Engineer: The target is a bacterial MoaD/ThiS family protein.

Target sequence: MESKHMVRLELYGMARHLVGAGDMRVPVAPDATVGALLREAARLAPALVGVVLEADGTPIAPNYVLLDGRGTAALDDPVSDGDRPCLFVLASGG

Starting minibinder: GDKEAEAILELGFETRERFGKLKSKVKDKKIRKYLDILFEDASDYVALLERFVNRYKEKKGKKEKKAVFEAIILIINRIQNLFEIALKKVNN

Backbone model:
Amino acid sequence: MESKHMVRLELYGMARHLVGAGDMRVPVAPDATVGALLREAARLAPALVGVVLEADGTPIAPNYVLLDGRGTAALDDPVSDGDRPCLFVLASGG
Amino acid sequence: GDKEAEAILELGFETRERFGKLKSKVKDKKIRKYLDILFEDASDYVALLERFVNRYKEKKGKKEKKAVFEAIILIINRIQNLFEIALKKVNN
């Protein structure tokens, strides 16, 4: 039996404004990484691409992901359906 | 430490309050709408700050606490940056 996990990706700053919501639900494999999560988010929400994420999901510097209770995340860190990753968007300099 | 993290959270709450007071004094509708957007963002970040401070106090390991504290610093810095942007907009 195949299963997918629905990860709640929280969206801050410009990402929230681009998507029009404070989060999005992203289906991923049970063994997904943060990078896989963001790649799928970029596919589901193309408005993010070129502004906050690269087309492959890589955050455009200096944006990054925070994992609730674990700090900043590397792209190859694991993510599970109990996590609440936060796409943290730094404003371009003032 | 826990007391330092709590002080940062209080700073976040105070910054949001000061932001709200600043925003409420602005009469220009275009500037006011811009400040509403920034205040919304700052309020979201204050809520996130509270979550991370609570998580920090729950952690037991030194490495885990350090990682969460570094995120707390990033979040409060973003909140303060938004307020500084608002101050510049109002004072110019």

Analyst: Every verdict on binding, like every structure, comes from a computed prediction of the interface rather than a measurement.

Engineer: What does D41N do in the binder's second helix?

Analyst: It is predicted to destabilize the complex. Asp41 forms a salt bridge with target Arg16, and both packs against and hydrogen-bonds to target His17. Asparagine keeps only the hydrogen bond, which suggests that the negative charge helps here.

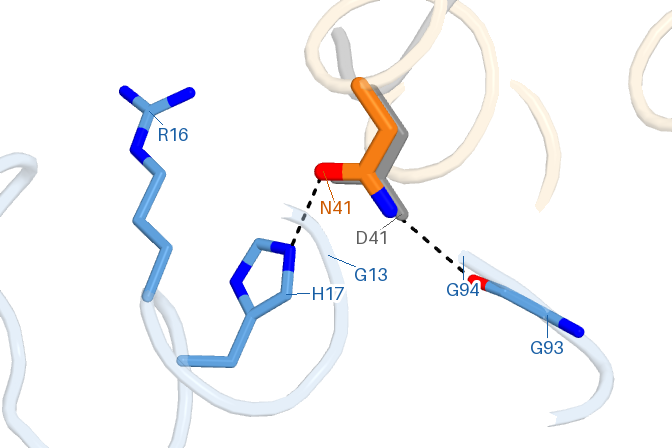
D41N is shown with the old side chain in gray, the new one in orange, and target Gly13, Arg16, His17, Gly93 and Gly94 in blue. Throughout, dashed lines are the polar contacts of just the one model drawn; only those that persist from model to model count as bonds in the text.

Engineer: And D41N/R55L, both in that helix?

Analyst: The pair is predicted to be strongly deleterious. Asn41 now touches only target Gly13, and Leu55 rests against target Asp68 without arginine's salt bridge. Binder Lys59 also loses its hydrogen bond to the backbone of target Gly69. Stripping polar contacts from both sites probably compounds the damage.

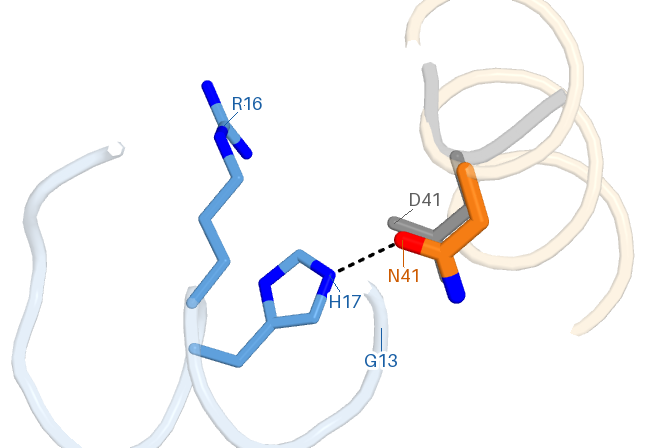
The D41N mutation of this pair appears with target Gly13, Arg16 and His17.

Engineer: What about two glutamates in helix 2, D41E/R51E?

Analyst: That is predicted to destabilize the complex greatly, and the binder cannot be placed reliably. The original Arg51 pairs with target Glu10 and Asp68, so reversing its charge could cause repulsion. The longer side chain at 41 may contribute too.

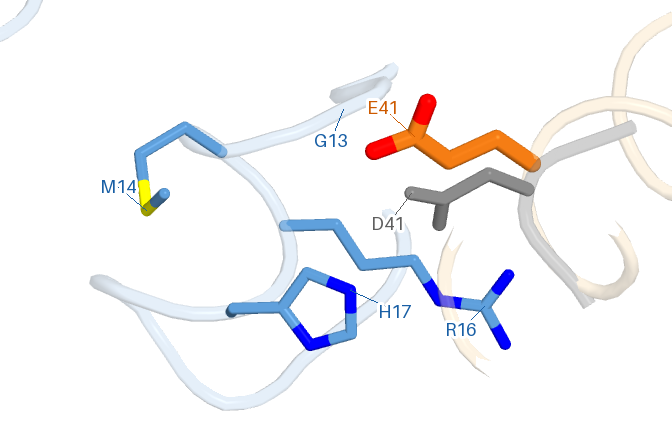
D41E is drawn beside target Gly13, Met14, Arg16 and His17.

Engineer: How does R55Q fare, late in helix 2?

Analyst: It is predicted to be beneficial, and this becomes the working design. Glutamine replaces the salt bridge to target Asp68 with packing and a hydrogen bond, and also bonds to the backbone of target Gly69, while binder Lys59 loses its bond there. The shorter, neutral amide seems to suit this target loop.

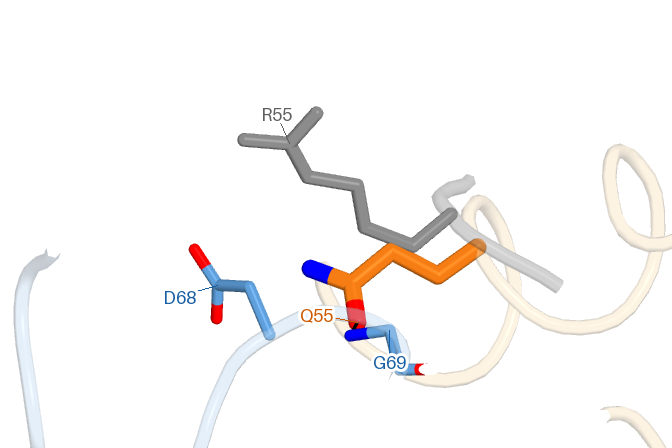
R55Q is shown with target Asp68 and Gly69.

Engineer: Building on that, what happens with A71E in helix 3?

Analyst: A large destabilization is predicted, with no dependable bound arrangement. Ala71 only grazes target Leu66 and Gly71. Glutamate probably needs more room, and would bring a charge up against a hydrophobic side chain.

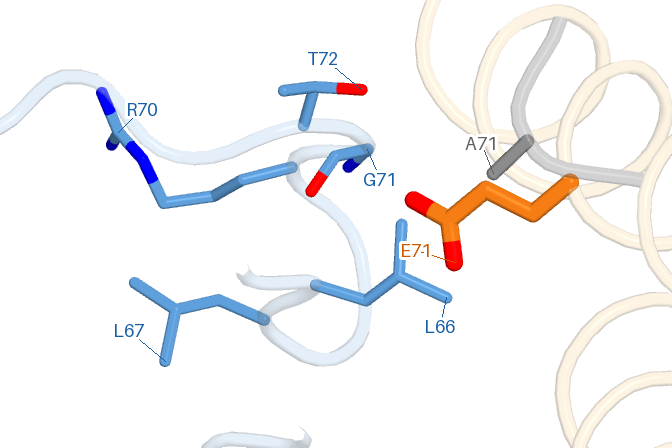
A71E appears among target Leu66, Leu67, Arg70, Gly71 and Thr72.

Engineer: And F52M/I75V, spanning helices 2 and 3?

Analyst: Together they are predicted to be deleterious. Phe52 lies against target Leu66 and Leu67, whereas methionine reaches only Leu66. Shortening Ile75 to valine keeps target Phe88 but gives up Leu66. Thinner hydrophobic packing may outweigh the contacts gained elsewhere, though neither mutation can be blamed individually.

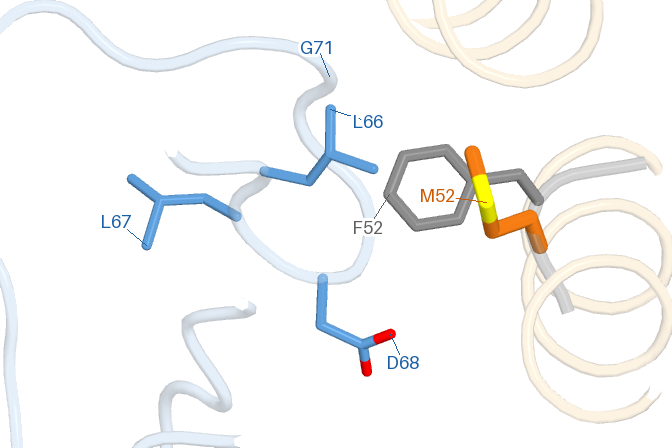
F52M is drawn with target Leu66, Leu67, Asp68 and Gly71.

Engineer: What does N81T do, further along helix 3?

Analyst: It is predicted to be neutral and is not kept. Neither asparagine nor threonine makes lasting contact with the target, which would explain the indifference.

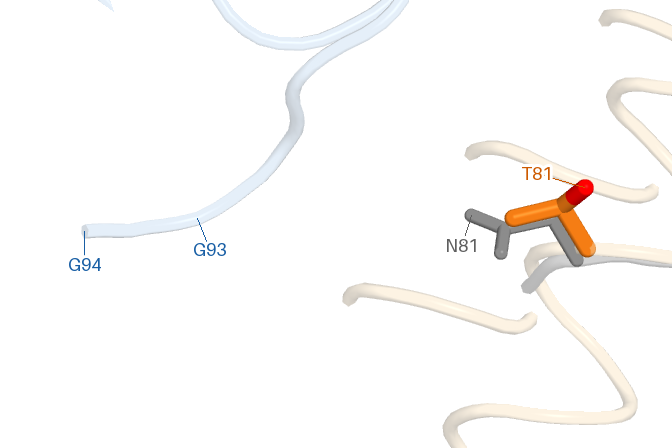
N81T is shown with target Gly93 and Gly94.

Engineer: How about I75W in the same helix?

Analyst: The prediction is strongly deleterious, and the binder's placement becomes uncertain. Ile75 sits against target Leu66 and Phe88. Tryptophan is also hydrophobic, but its broad double ring is likely too bulky for that space.

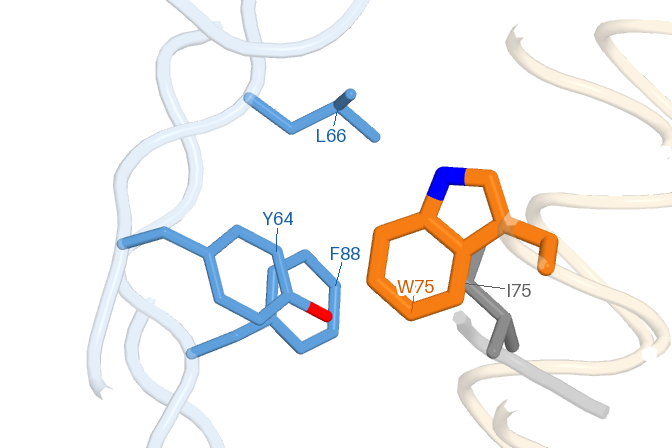
I75W appears beside target Tyr64, Leu66 and Phe88.

Engineer: Back in helix 2, what comes of R51L/F52G?

Analyst: This design is predicted to destabilize the complex severely, leaving no trustworthy model of the new contacts. Leucine cannot reproduce Arg51's salt bridges to target Glu10 and Asp68. Glycine removes the ring that covers target Leu66 and Leu67, and may loosen the helix. Any of these could matter.

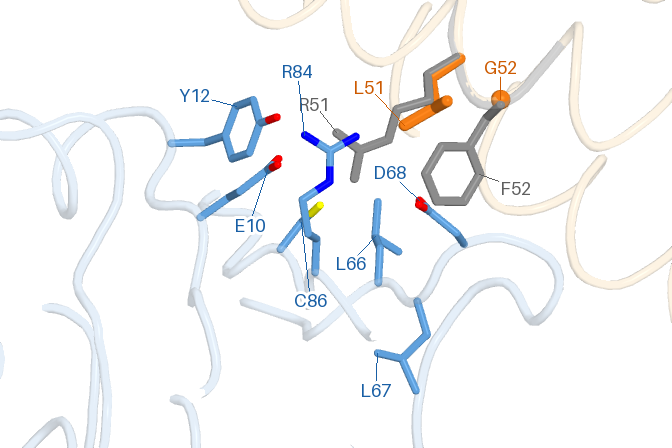
R51L/F52G is overlaid on the earlier design's pose, with target Glu10, Tyr12, Leu66, Leu67, Asp68, Arg84 and Cys86.

Engineer: And Y45H, in the middle of helix 2?

Analyst: It is predicted to be deleterious. Histidine still packs against target Tyr12 and Phe88, but lacks tyrosine's hydrogen bond to the backbone of target Val89. A smaller, more polar ring may be a poorer partner for that aromatic patch.

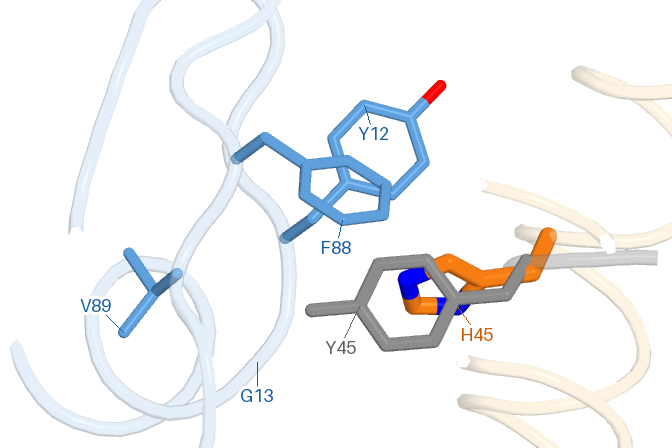
Y45H is drawn with target Tyr12, Gly13, Phe88 and Val89.

Engineer: What is the effect of S43N/F52Q, also in helix 2?

Analyst: The pair is predicted to stabilize the complex, and both join R55Q in the working design. Gln52 trades packing against target Leu66 and Leu67 for hydrogen bonds to target Asp68 and the Gly69 backbone. Binder Lys59 regains its bond to that backbone too. Position 43 has no persistent target contact before or after, so Gln52 is the likelier cause, but its effect is not isolated.

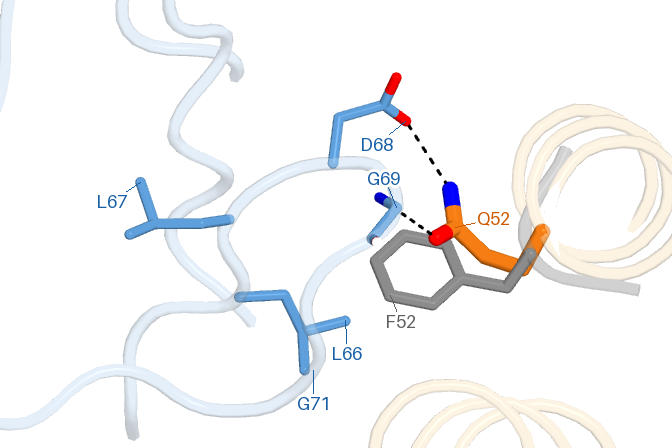
F52Q is shown with target Leu66, Leu67, Asp68, Gly69 and Gly71.

Engineer: Where does L74Y in helix 3 take that design?

Analyst: It is predicted to destabilize the complex. Both side chains lie against target Tyr64, so the ring gains no new partner, while binder Arg51 loses packing with target Asp68 and Arg84. The local contacts do not explain the decline.

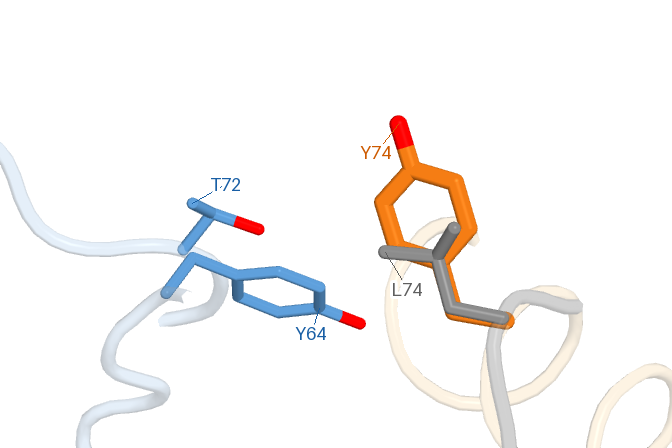
L74Y appears with target Tyr64 and Thr72.

Engineer: What about Q55K in helix 2?

Analyst: The predicted effect is neutral, so Gln55 stays. Lysine swaps the hydrogen bond to target Asp68 for a salt bridge and still touches target Gly69. Either kind of polar pairing appears to serve in this setting.

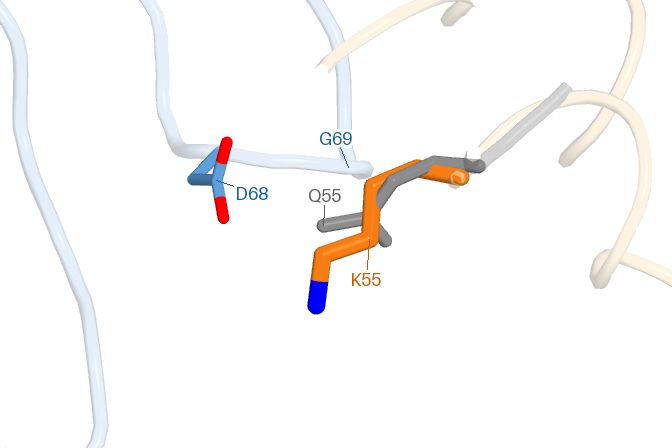
Q55K is drawn beside target Asp68 and Gly69.

Engineer: And V68T, early in helix 3?

Analyst: That mutation is predicted to be deleterious. Valine rests on target Gly69, while the similarly sized but more polar threonine hardly reaches it. Binder Gln52 and Gln55 also lose contacts with that glycine, so valine may help seat the loop against them.

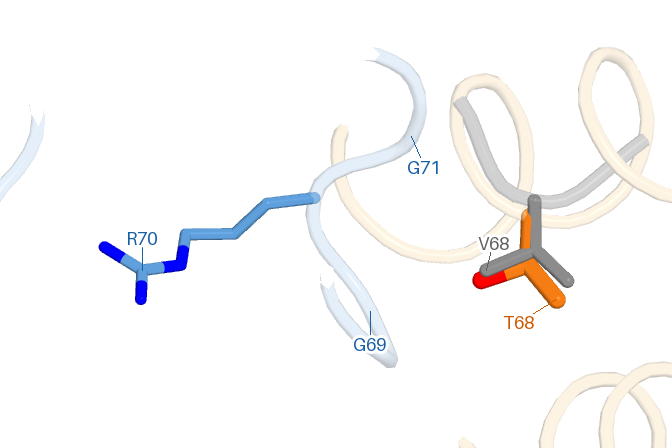
V68T is shown with target Gly69, Arg70 and Gly71.

Engineer: How does L48I in helix 2 compare?

Analyst: It is predicted to destabilize the complex. Isoleucine keeps leucine's contacts with target Tyr12 and Phe88 and adds Leu66. However, binder Arg51 loses packing with target Asp68 and Arg84, as does binder Arg78 with Phe88. Branching nearer the backbone may disturb the surrounding fit.

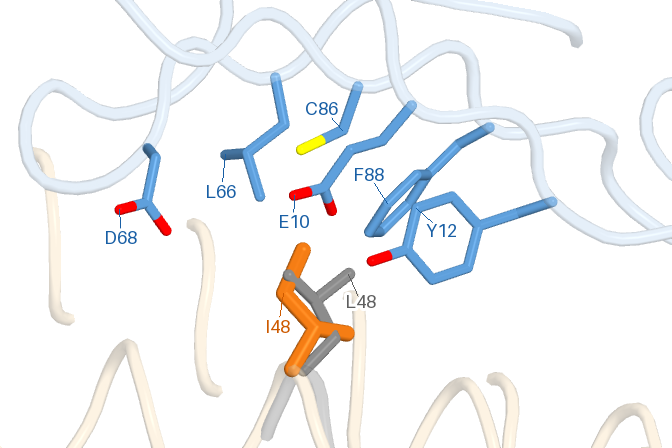
L48I appears among target Glu10, Tyr12, Leu66, Asp68, Cys86 and Phe88.

Engineer: What does D41Y do, earlier in that helix?

Analyst: It is predicted to be deleterious. Tyrosine touches target Gly13 in place of aspartate's partners, Arg16 and His17, and binder Ile37 loses His17 as well. A short acidic side chain seems better matched to this patch.

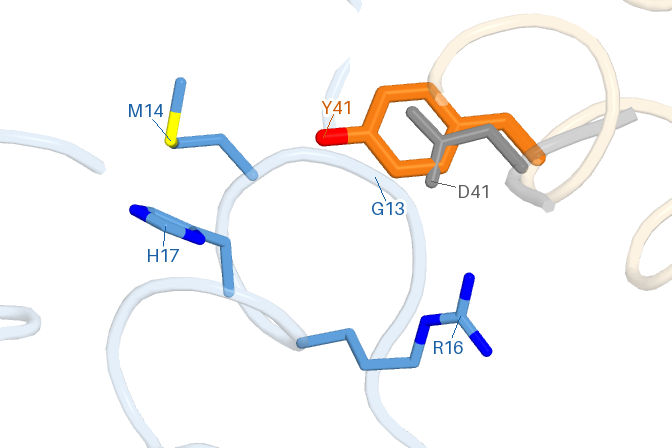
D41Y is drawn with target Gly13, Met14, Arg16 and His17.

Engineer: And R78E, a charge reversal in helix 3?

Analyst: It is predicted to be beneficial and enters the working design. Like arginine, glutamate packs against target Phe88 and Leu90, and it adds a hydrogen bond to the backbone of target Ala91. A carboxylate can accept a bond from a backbone NH, which may explain the gain. Binder Gln55 also picks up a bond to the target's Gly69 backbone.

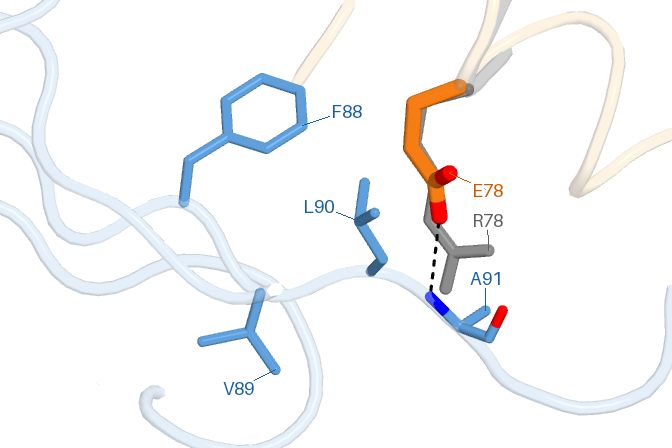
R78E is shown with target Phe88, Val89, Leu90 and Ala91.

Engineer: What follows from Q52F/N54E in helix 2?

Analyst: The combination is predicted to be neutral and is not adopted. Phenylalanine exchanges glutamine's hydrogen bonds for packing against target Leu66, Leu67 and Asp68, while neither residue at 54 engages the target consistently. Packing may roughly offset the lost bonds, so glutamine is not clearly superior in every setting.

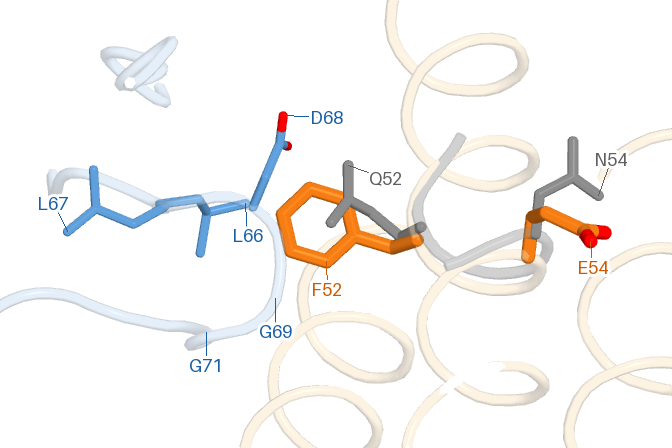
Q52F/N54E appears with target Leu66, Leu67, Asp68, Gly69 and Gly71.

Engineer: And T15V/Y45M, in helices 1 and 2?

Analyst: Stability is predicted to stay about the same, and the working design is unchanged. Position 15 has no regular target contact in either form. Methionine packs against target Tyr12 and Phe88 without tyrosine's bond to Val89. Unless Val15 compensates, this suggests that hydrophobic packing matters more at 45 than the hydrogen bond.

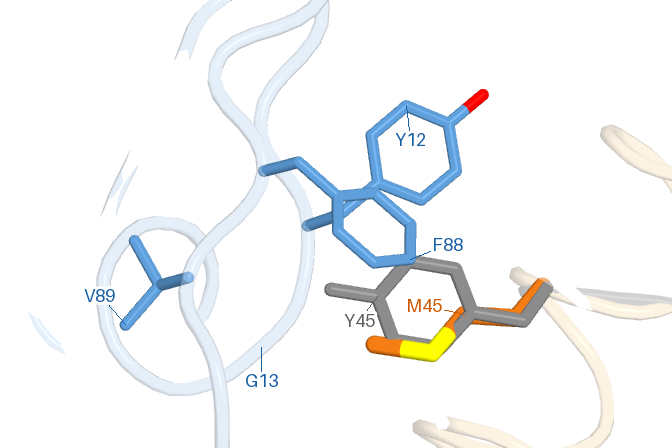
Y45M is drawn beside target Tyr12, Gly13, Phe88 and Val89.

Engineer: Which design comes out best overall?

Analyst: The one carrying S43N/F52Q/R55Q/R78E, which is predicted to form a far more stable complex than the starting binder.

Its sequence is: GDKEAEAILELGFETRERFGKLKSKVKDKKIRKYLDILFEDANDYVALLERQVNQYKEKKGKKEKKAVFEAIILIINEIQNLFEIALKKVNN

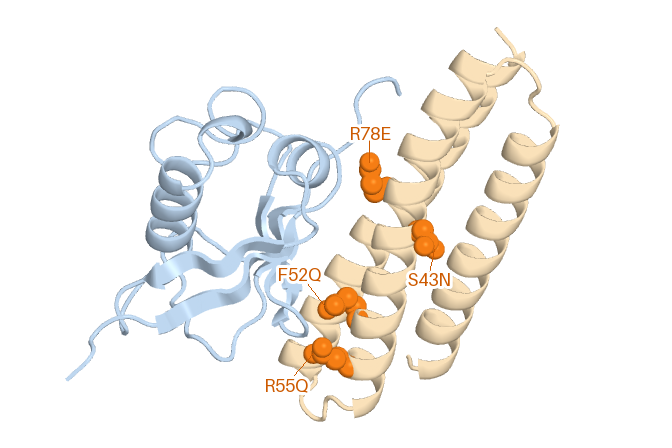
The whole final complex shows the target in pale blue and the binder in pale orange, with side chains that differ from the start as orange spheres.

Engineer: So what does this target want from a binder?

Analyst: The predictions favor a closely fitted hydrophobic center on helices 2 and 3. Binder Tyr45, Leu48 and Ile75 together cover target Tyr12, Leu66 and Phe88, with methionine apparently tolerated at 45. Beside them, the binder does best with valine at 68, a small alanine at 71, and leucine at 74 against target Tyr64.

Around that center, they favor matched polar groups. Binder Glu40, Asp41 and Asp44 present acids to the target's Arg16 and His17 patch, while binder Arg51 bridges target Glu10 and Asp68. Glutamines at 52 and 55 bond to the target's Asp68 and Gly69 loop, though phenylalanine at 52 or lysine at 55 can serve. Binder Glu78 combines packing with a bond to the target's Ala91 backbone.

The predictions argue against replacing binder Asp41, adding bulk or charge at 71, placing large rings at 74 or 75, and making 45 or 68 more polar. Losing Arg51 also looks costly, though that evidence comes only from paired mutations. Even isoleucine for leucine at 48 is disfavored, so shape appears to count alongside chemistry.